The target was a putative transcriptional regulator of the Rrf2 family, from Eggerthellaceae.

Target sequence: MELTRRCDYACRILRSAYRHRDRFVSVAEISEEEEIPYAFARTIQHDLVQAGYVRTVRGAHGGLQLAIDLSQVTVLDVLHALQGEVTVSACAADPQSCSKSEGCRFNQLWQVADKMLNTLFDSVTLSDMFESTSSNIPASTIEAADEAVRTSLDELLDGRAPTSCAVTCN

Starting minibinder sequence: PPPTPEQELILALIRWLEAWLEKNIEEMGGIIGDMLSAFLRLVKRNKEEIKQEFREENEAAANQ

All structures, gains and losses described here were computed rather than measured.

## Variant 1

Against the target, the variant with I31K and E53D was predicted to perform far worse than the starting design, which remained the baseline. Binder I31, on helix 2, had rested against target C11, R12, R15 and M129, while binder E53 paired with target R150. The variant could not be placed reliably, but a lysine beside two target arginines would plausibly be repelled.

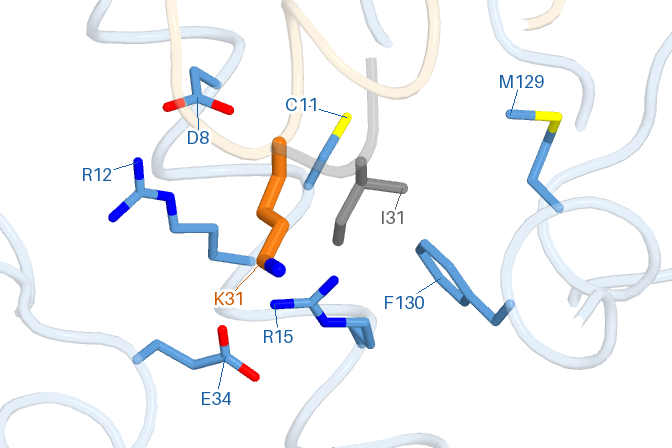
I31K is shown with the old side chain in gray, the new in orange, and target residues including C11, R12, R15 and M129 in blue. Each close-up shows one of several predicted models, with close polar atoms joined by dashes; the description keeps to bonds found in a majority of the models.

## Variant 2

Relative to the baseline, G29A, I31T, F39G and R45E made the predicted interaction weaker and were dropped. No dependable pose emerged, so only the old contacts offered clues. Glycine removed the binder ring that had touched target L120, F121, V124 and I137, and R45E reversed the charge that had paired with target D146.

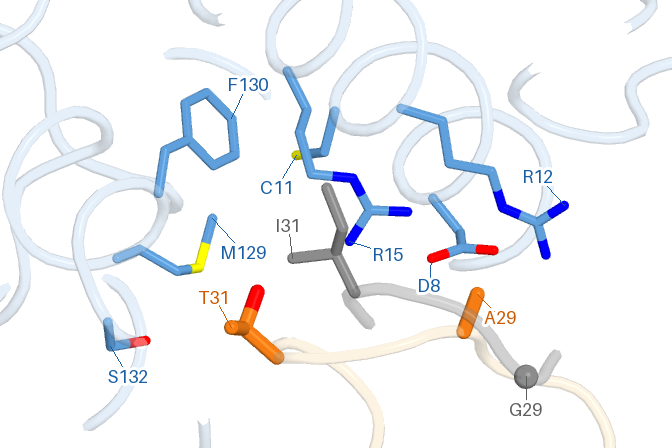
I31T and G29A are shown with target D8, C11, R12 and R15.

## Variant 3

Given M28I and M35L, the binder was predicted to bind the target better, and this became the baseline. Binder I28, at the end of helix 1, kept target L3, T4 and D8 as neighbours. On helix 2, binder L35 retained target V75 and F121 and traded I137 for V124, while binder I50 gained target L153. Both new side chains are less flexible than methionine, which may have lowered the cost of holding them in place.

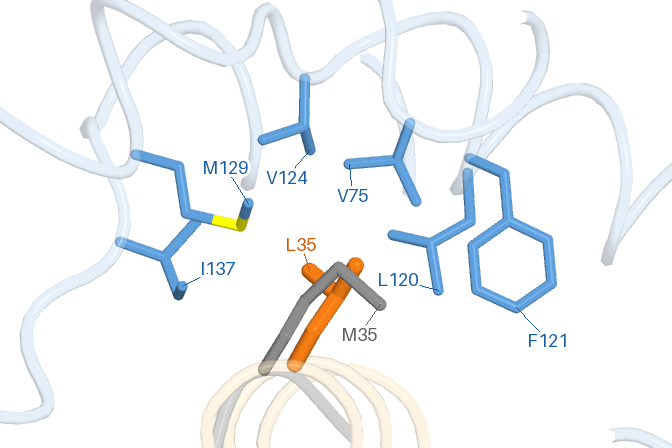
M35L is shown among target V75, F121, V124 and I137.

## Variant 4

Together, L13M, W16S and N46R were predicted to be highly beneficial for binding, and all were carried forward. On helix 1, binder L13 had touched target L109 and W110, whereas methionine reached R105, F106, L109 and L156. Binder S16 kept target W110 but gave up V88, and binder W20 now also met target W110. On helix 2, N46R exchanged a hydrogen bond to target D146 for a salt bridge to D154 and packing against L153, despite the like charge of R150 nearby. Both the wider packing and the new charge pair may have contributed.

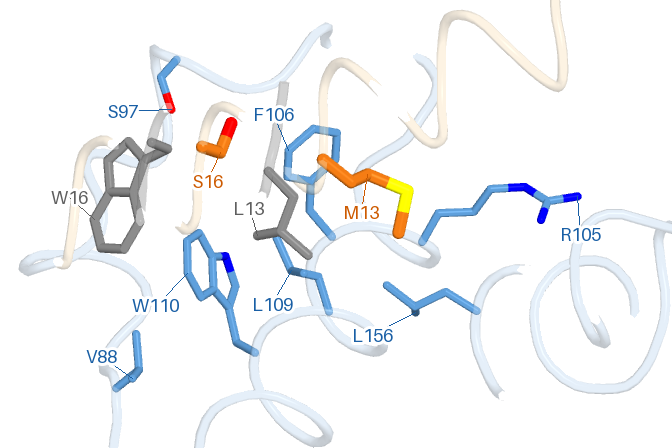
L13M and W16S are shown with target R105, F106, L109, W110 and L156.

## Variant 5

The variant with L17F, V43I, R45H and E49D performed worse than the baseline in the predictions and was set aside. Binder F17 packed against target A113, M116 and L117, where leucine had made only light contact, and binder I43 stayed on target V149. However, R45H and E49D removed salt bridges to target D146 and R150, and binder M13 lost target R105, F106 and L156. These losses probably outweighed the added packing.

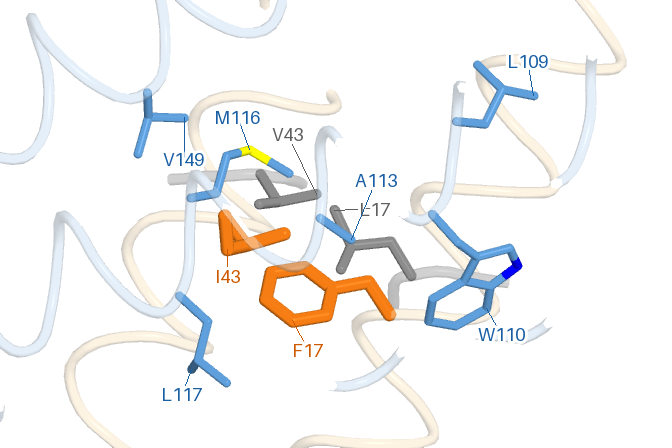
L17F and V43I are shown with target A113, M116, L117 and V149.

## Variant 6

Relative to the baseline, L9K, D34A, L35K and E53F made the computed interaction far weaker and were not kept. No reliable complex was found. The likeliest cause was L35K, since the leucine had sat among target V75, F121, V124, M129 and I137. Burying a charge in such nonpolar surroundings strips away its water without offering a partner.

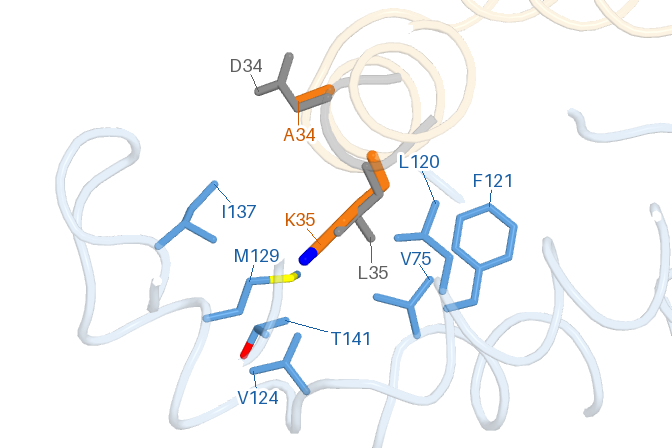
L35K and D34A are shown with target V75, F121, V124, M129 and I137.

## Variant 7

With I10E, L17V and G30N, the binder was expected to bind far worse, so the baseline stood. Binder I10 had lain against target L157 and R160, but glutamate kept only L157, and binder F54 lost its own contact there. Binder V17 touched target M116, and binder N30, in the loop, made a backbone hydrogen bond to target D8. These apparently could not offset poorer packing around target L157.

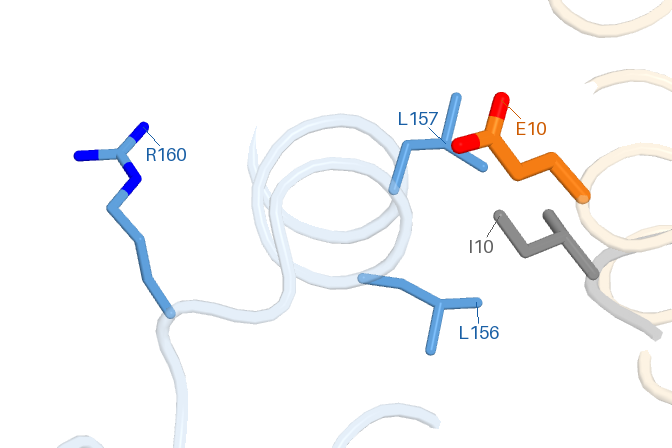
I10E is shown beside target L156, L157 and R160.

## Variant 8

M13E, L17Q, E53I and E57N were predicted to be strongly detrimental to binding and were discarded. Binder E13 kept target L109 and reached P162 but lost R105, F106 and L156. Binder Q17 brought a polar amide near target L109 and A113, binder I53 made no lasting contact, and E57N removed a salt bridge to target R160. Polar side chains probably suited this largely nonpolar face of helix 1 poorly.

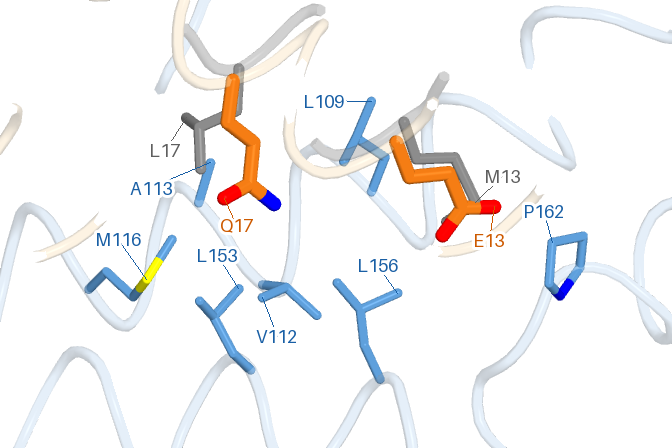
M13E and L17Q are shown with target L109, A113, L156 and P162.

## Variant 9

Against the target, the variant with S16M and G29K was predicted to perform far worse than the baseline and was dropped. Binder position 16 switched from target W110 to F106, and binder L9 lost target R105. Binder K29 gained a backbone hydrogen bond to target R12. The contacts did not explain so large a decline, although replacing glycine may have strained the loop.

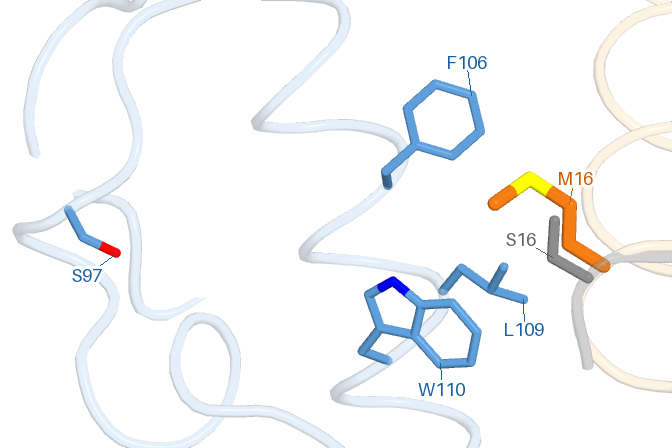
S16M is shown with target S97, F106, L109 and W110.

## Variant 10

M13G and F54Y weakened the modelled interaction, leaving the baseline unchanged. Binder Y54 touched target L157 as phenylalanine had. Binder G13, however, only grazed target L109, where methionine had also covered R105, F106 and L156. That lost packing, along with glycine's tendency to destabilize helices, was the more plausible cause.

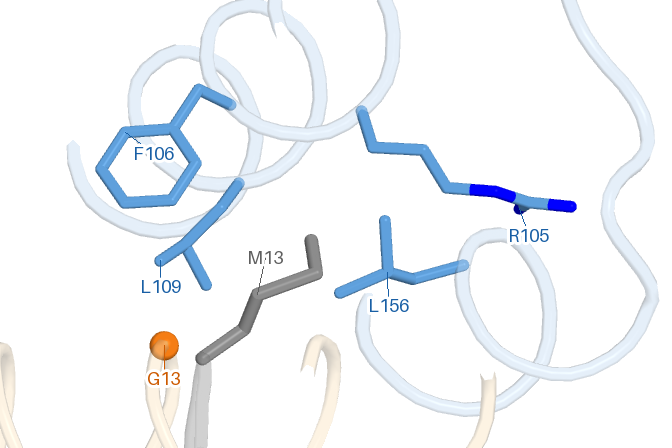
M13G is shown with target R105, F106, L109 and L156.

## Variant 11

Given I10L, S16T, F39L and E53D, the binder was predicted to bind better, and it became the new baseline. Binder L10 added target L156 to L157 and R160, while binder T16, a methyl group larger than serine, added target F106 and L109 to W110. Binder L39 kept target M116 and L120 but lost L117 and V149, and binder D53 had no stable contact. Fuller packing along helix 1 may have driven the gain, though no change was tested alone.

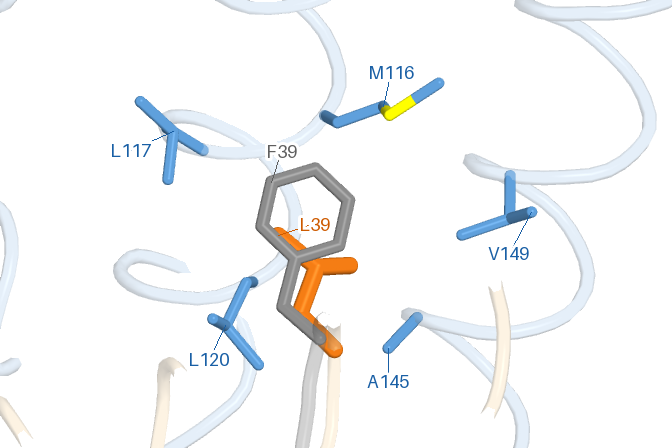
F39L is shown with target M116, L117, L120 and V149.

## Variant 12

W20V, I31E, L35V and F54Y were computed to be very detrimental to binding and were rejected. Binder V20 kept target W110 but lost V88 and L117, and binder V35 lost target V75, V124 and M129. Binder E31 formed a salt bridge with target R15, yet binder positions 31 and 32 both lost their backbone hydrogen bonds to target D8. Binder Y54 only brushed target L157. The new charge pair seemingly could not repay so much lost contact.

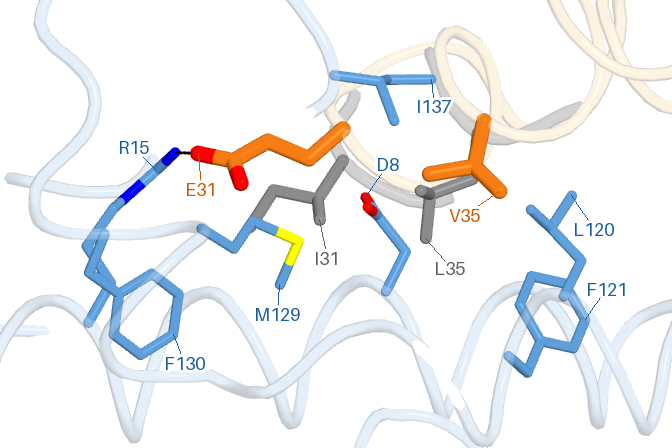
L35V and I31E are shown with target D8, R15, L120, F121 and M129.

## Variant 13

The variant with L35I and I50M was predicted to perform worse than the baseline and was not kept. Binder I35 retained most of leucine's neighbours but lost target V124. Binder M50 still touched target L153 and L157, while binder R46 stopped packing against target R150. These small differences left the cause uncertain, though isoleucine's branching near the backbone may have fitted the pocket less well.

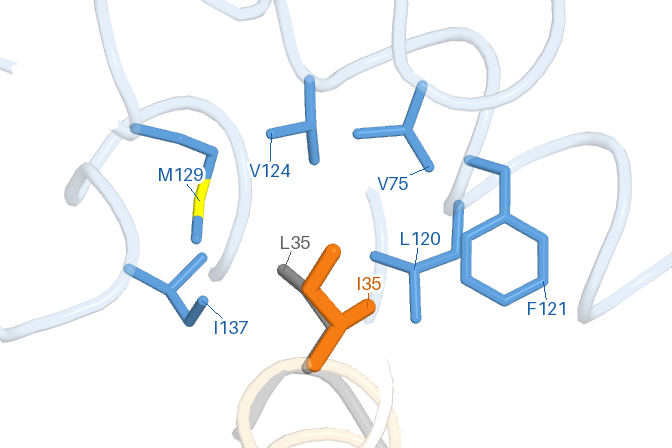
L35I is shown among target V75, L120, F121, V124, M129 and I137.

## Variant 14

Relative to the baseline, M13W, I28Y and D34Q made the predicted interaction weaker and were set aside. Despite their size, binder W13 lost target F106 and L156, and binder Y28 lost target L3. Binder Q34 gained a hydrogen bond to target S135, while binder I31 traded target R12 and R15 for M129. The rigid rings may have been too bulky to settle where the slimmer chains had.

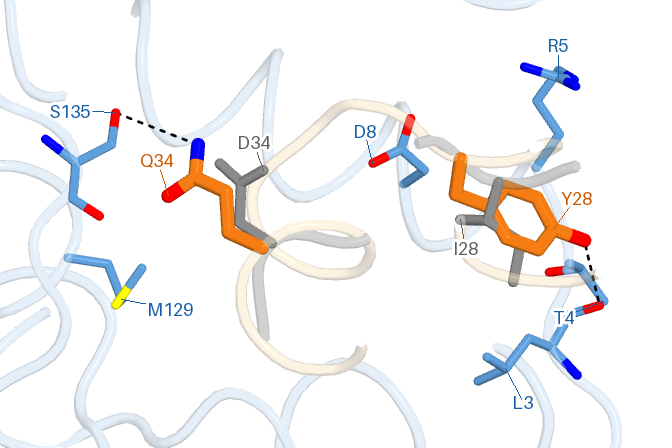
I28Y and D34Q are shown with target L3, T4, R5, D8 and S135.

## Variant 15

With L9M, L10V, E27V and I50R, the binder was expected to bind far worse, and the baseline stood. Its placement was too uncertain to show new contacts. I50R put a charge where isoleucine had met target L153 and L157, and L10V shortened a side chain that had reached target L156, L157 and R160. Either could have disrupted packing on this leucine-rich stretch.

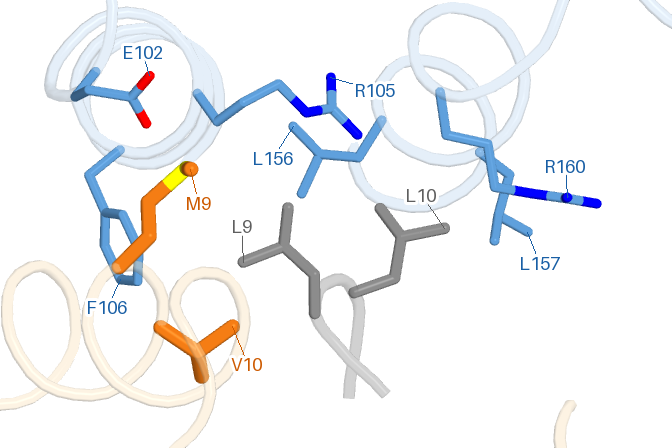
L10V and L9M are laid onto the baseline's pose, beside target R105, F106, L156, L157 and R160.

## Variant 16

I28L and L42T were predicted to be detrimental to binding and were dropped. Binder L28 kept target L3, T4 and R5 but lost D8. Binder T42 hydrogen-bonded to target D146 and exchanged A145 for V149. Binder L35 also lost target L120 and I137, suggesting that the changes had loosened packing elsewhere on helix 2.

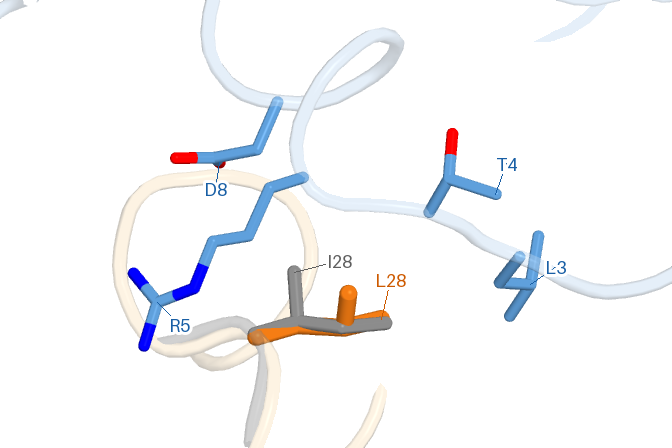
I28L is shown with target L3, T4, R5 and D8.

## Variant 17

Against the target, the variant with I14E, L17M, L39M and V43L was predicted to perform far worse than the baseline and was discarded. The binder shifted, and its positions 14 and 43 lost target L153 and V149, respectively. Binder M17 now met target V88, A113 and L117, and binder M39 traded target M116 for F121. A charge facing target L153 may have prompted the movement.

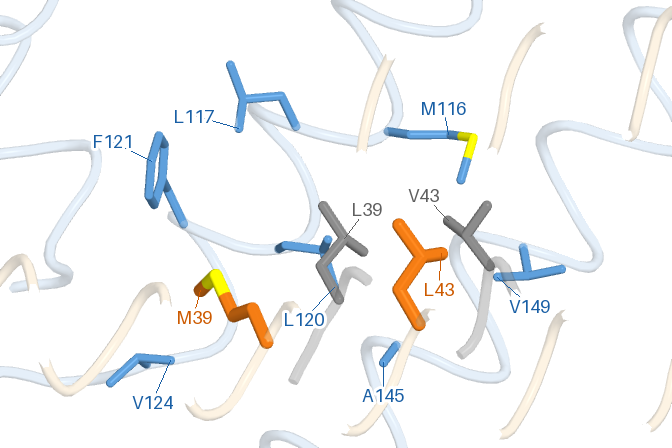
L39M and V43L are shown with target M116, L120, F121 and V149.

## The best design

Variant 11 was the best overall, with a confidently modelled interface and far better predicted binding than the start. It differed from the start by I10L, L13M, W16T, M28I, M35L, F39L, N46R and E53D.

Final sequence: PPPTPEQELLLAMIRTLEAWLEKNIEEIGGIIGDLLSALLRLVKRRKEEIKQDFREENEAAANQ

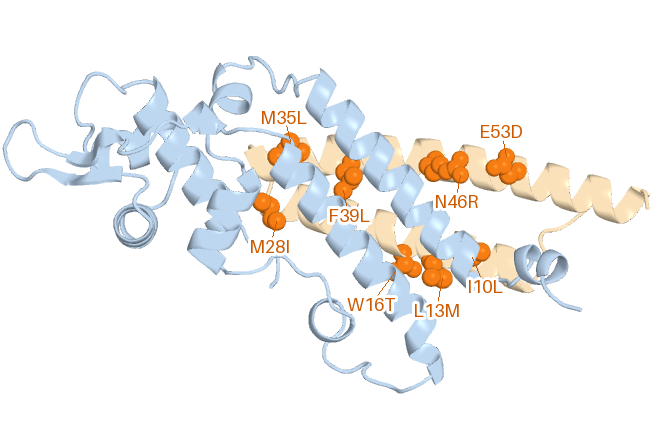
The final complex is shown with the target in pale blue, the binder in pale orange and the side chains that differ from the start as orange spheres.

## What the target favored

The predictions favored a broad nonpolar face across both binder helices, though changes always came in groups, so each preference is an inference. On helix 1, they favored leucine at 10 against target L156 and L157, flexible methionine at 13 against target F106 and L109, and a small residue such as threonine at 16 beside target W110. Binder I14, L17, W20 and I28 completed that face.

On helix 2, they favored binder I31 and I32, with backbones bonded to target D8, and leucines at 35 and 39 against the target's nonpolar surface around L120. Binder V43, I50 and F54 covered target V149, L153 and L157. Charges suited places with a partner, where binder R45, R46 and E49 met target D146, D154 and R150, respectively.

The predictions disfavored charges at binder positions 10, 13, 14, 31, 35 and 50, large rings at 13, 17 and 28, and replacement of the loop glycines. They also went against variants that cut back the side chains at 13, 20 or 35, and an added hydrogen bond or salt bridge did not rescue designs that gave up this nonpolar packing.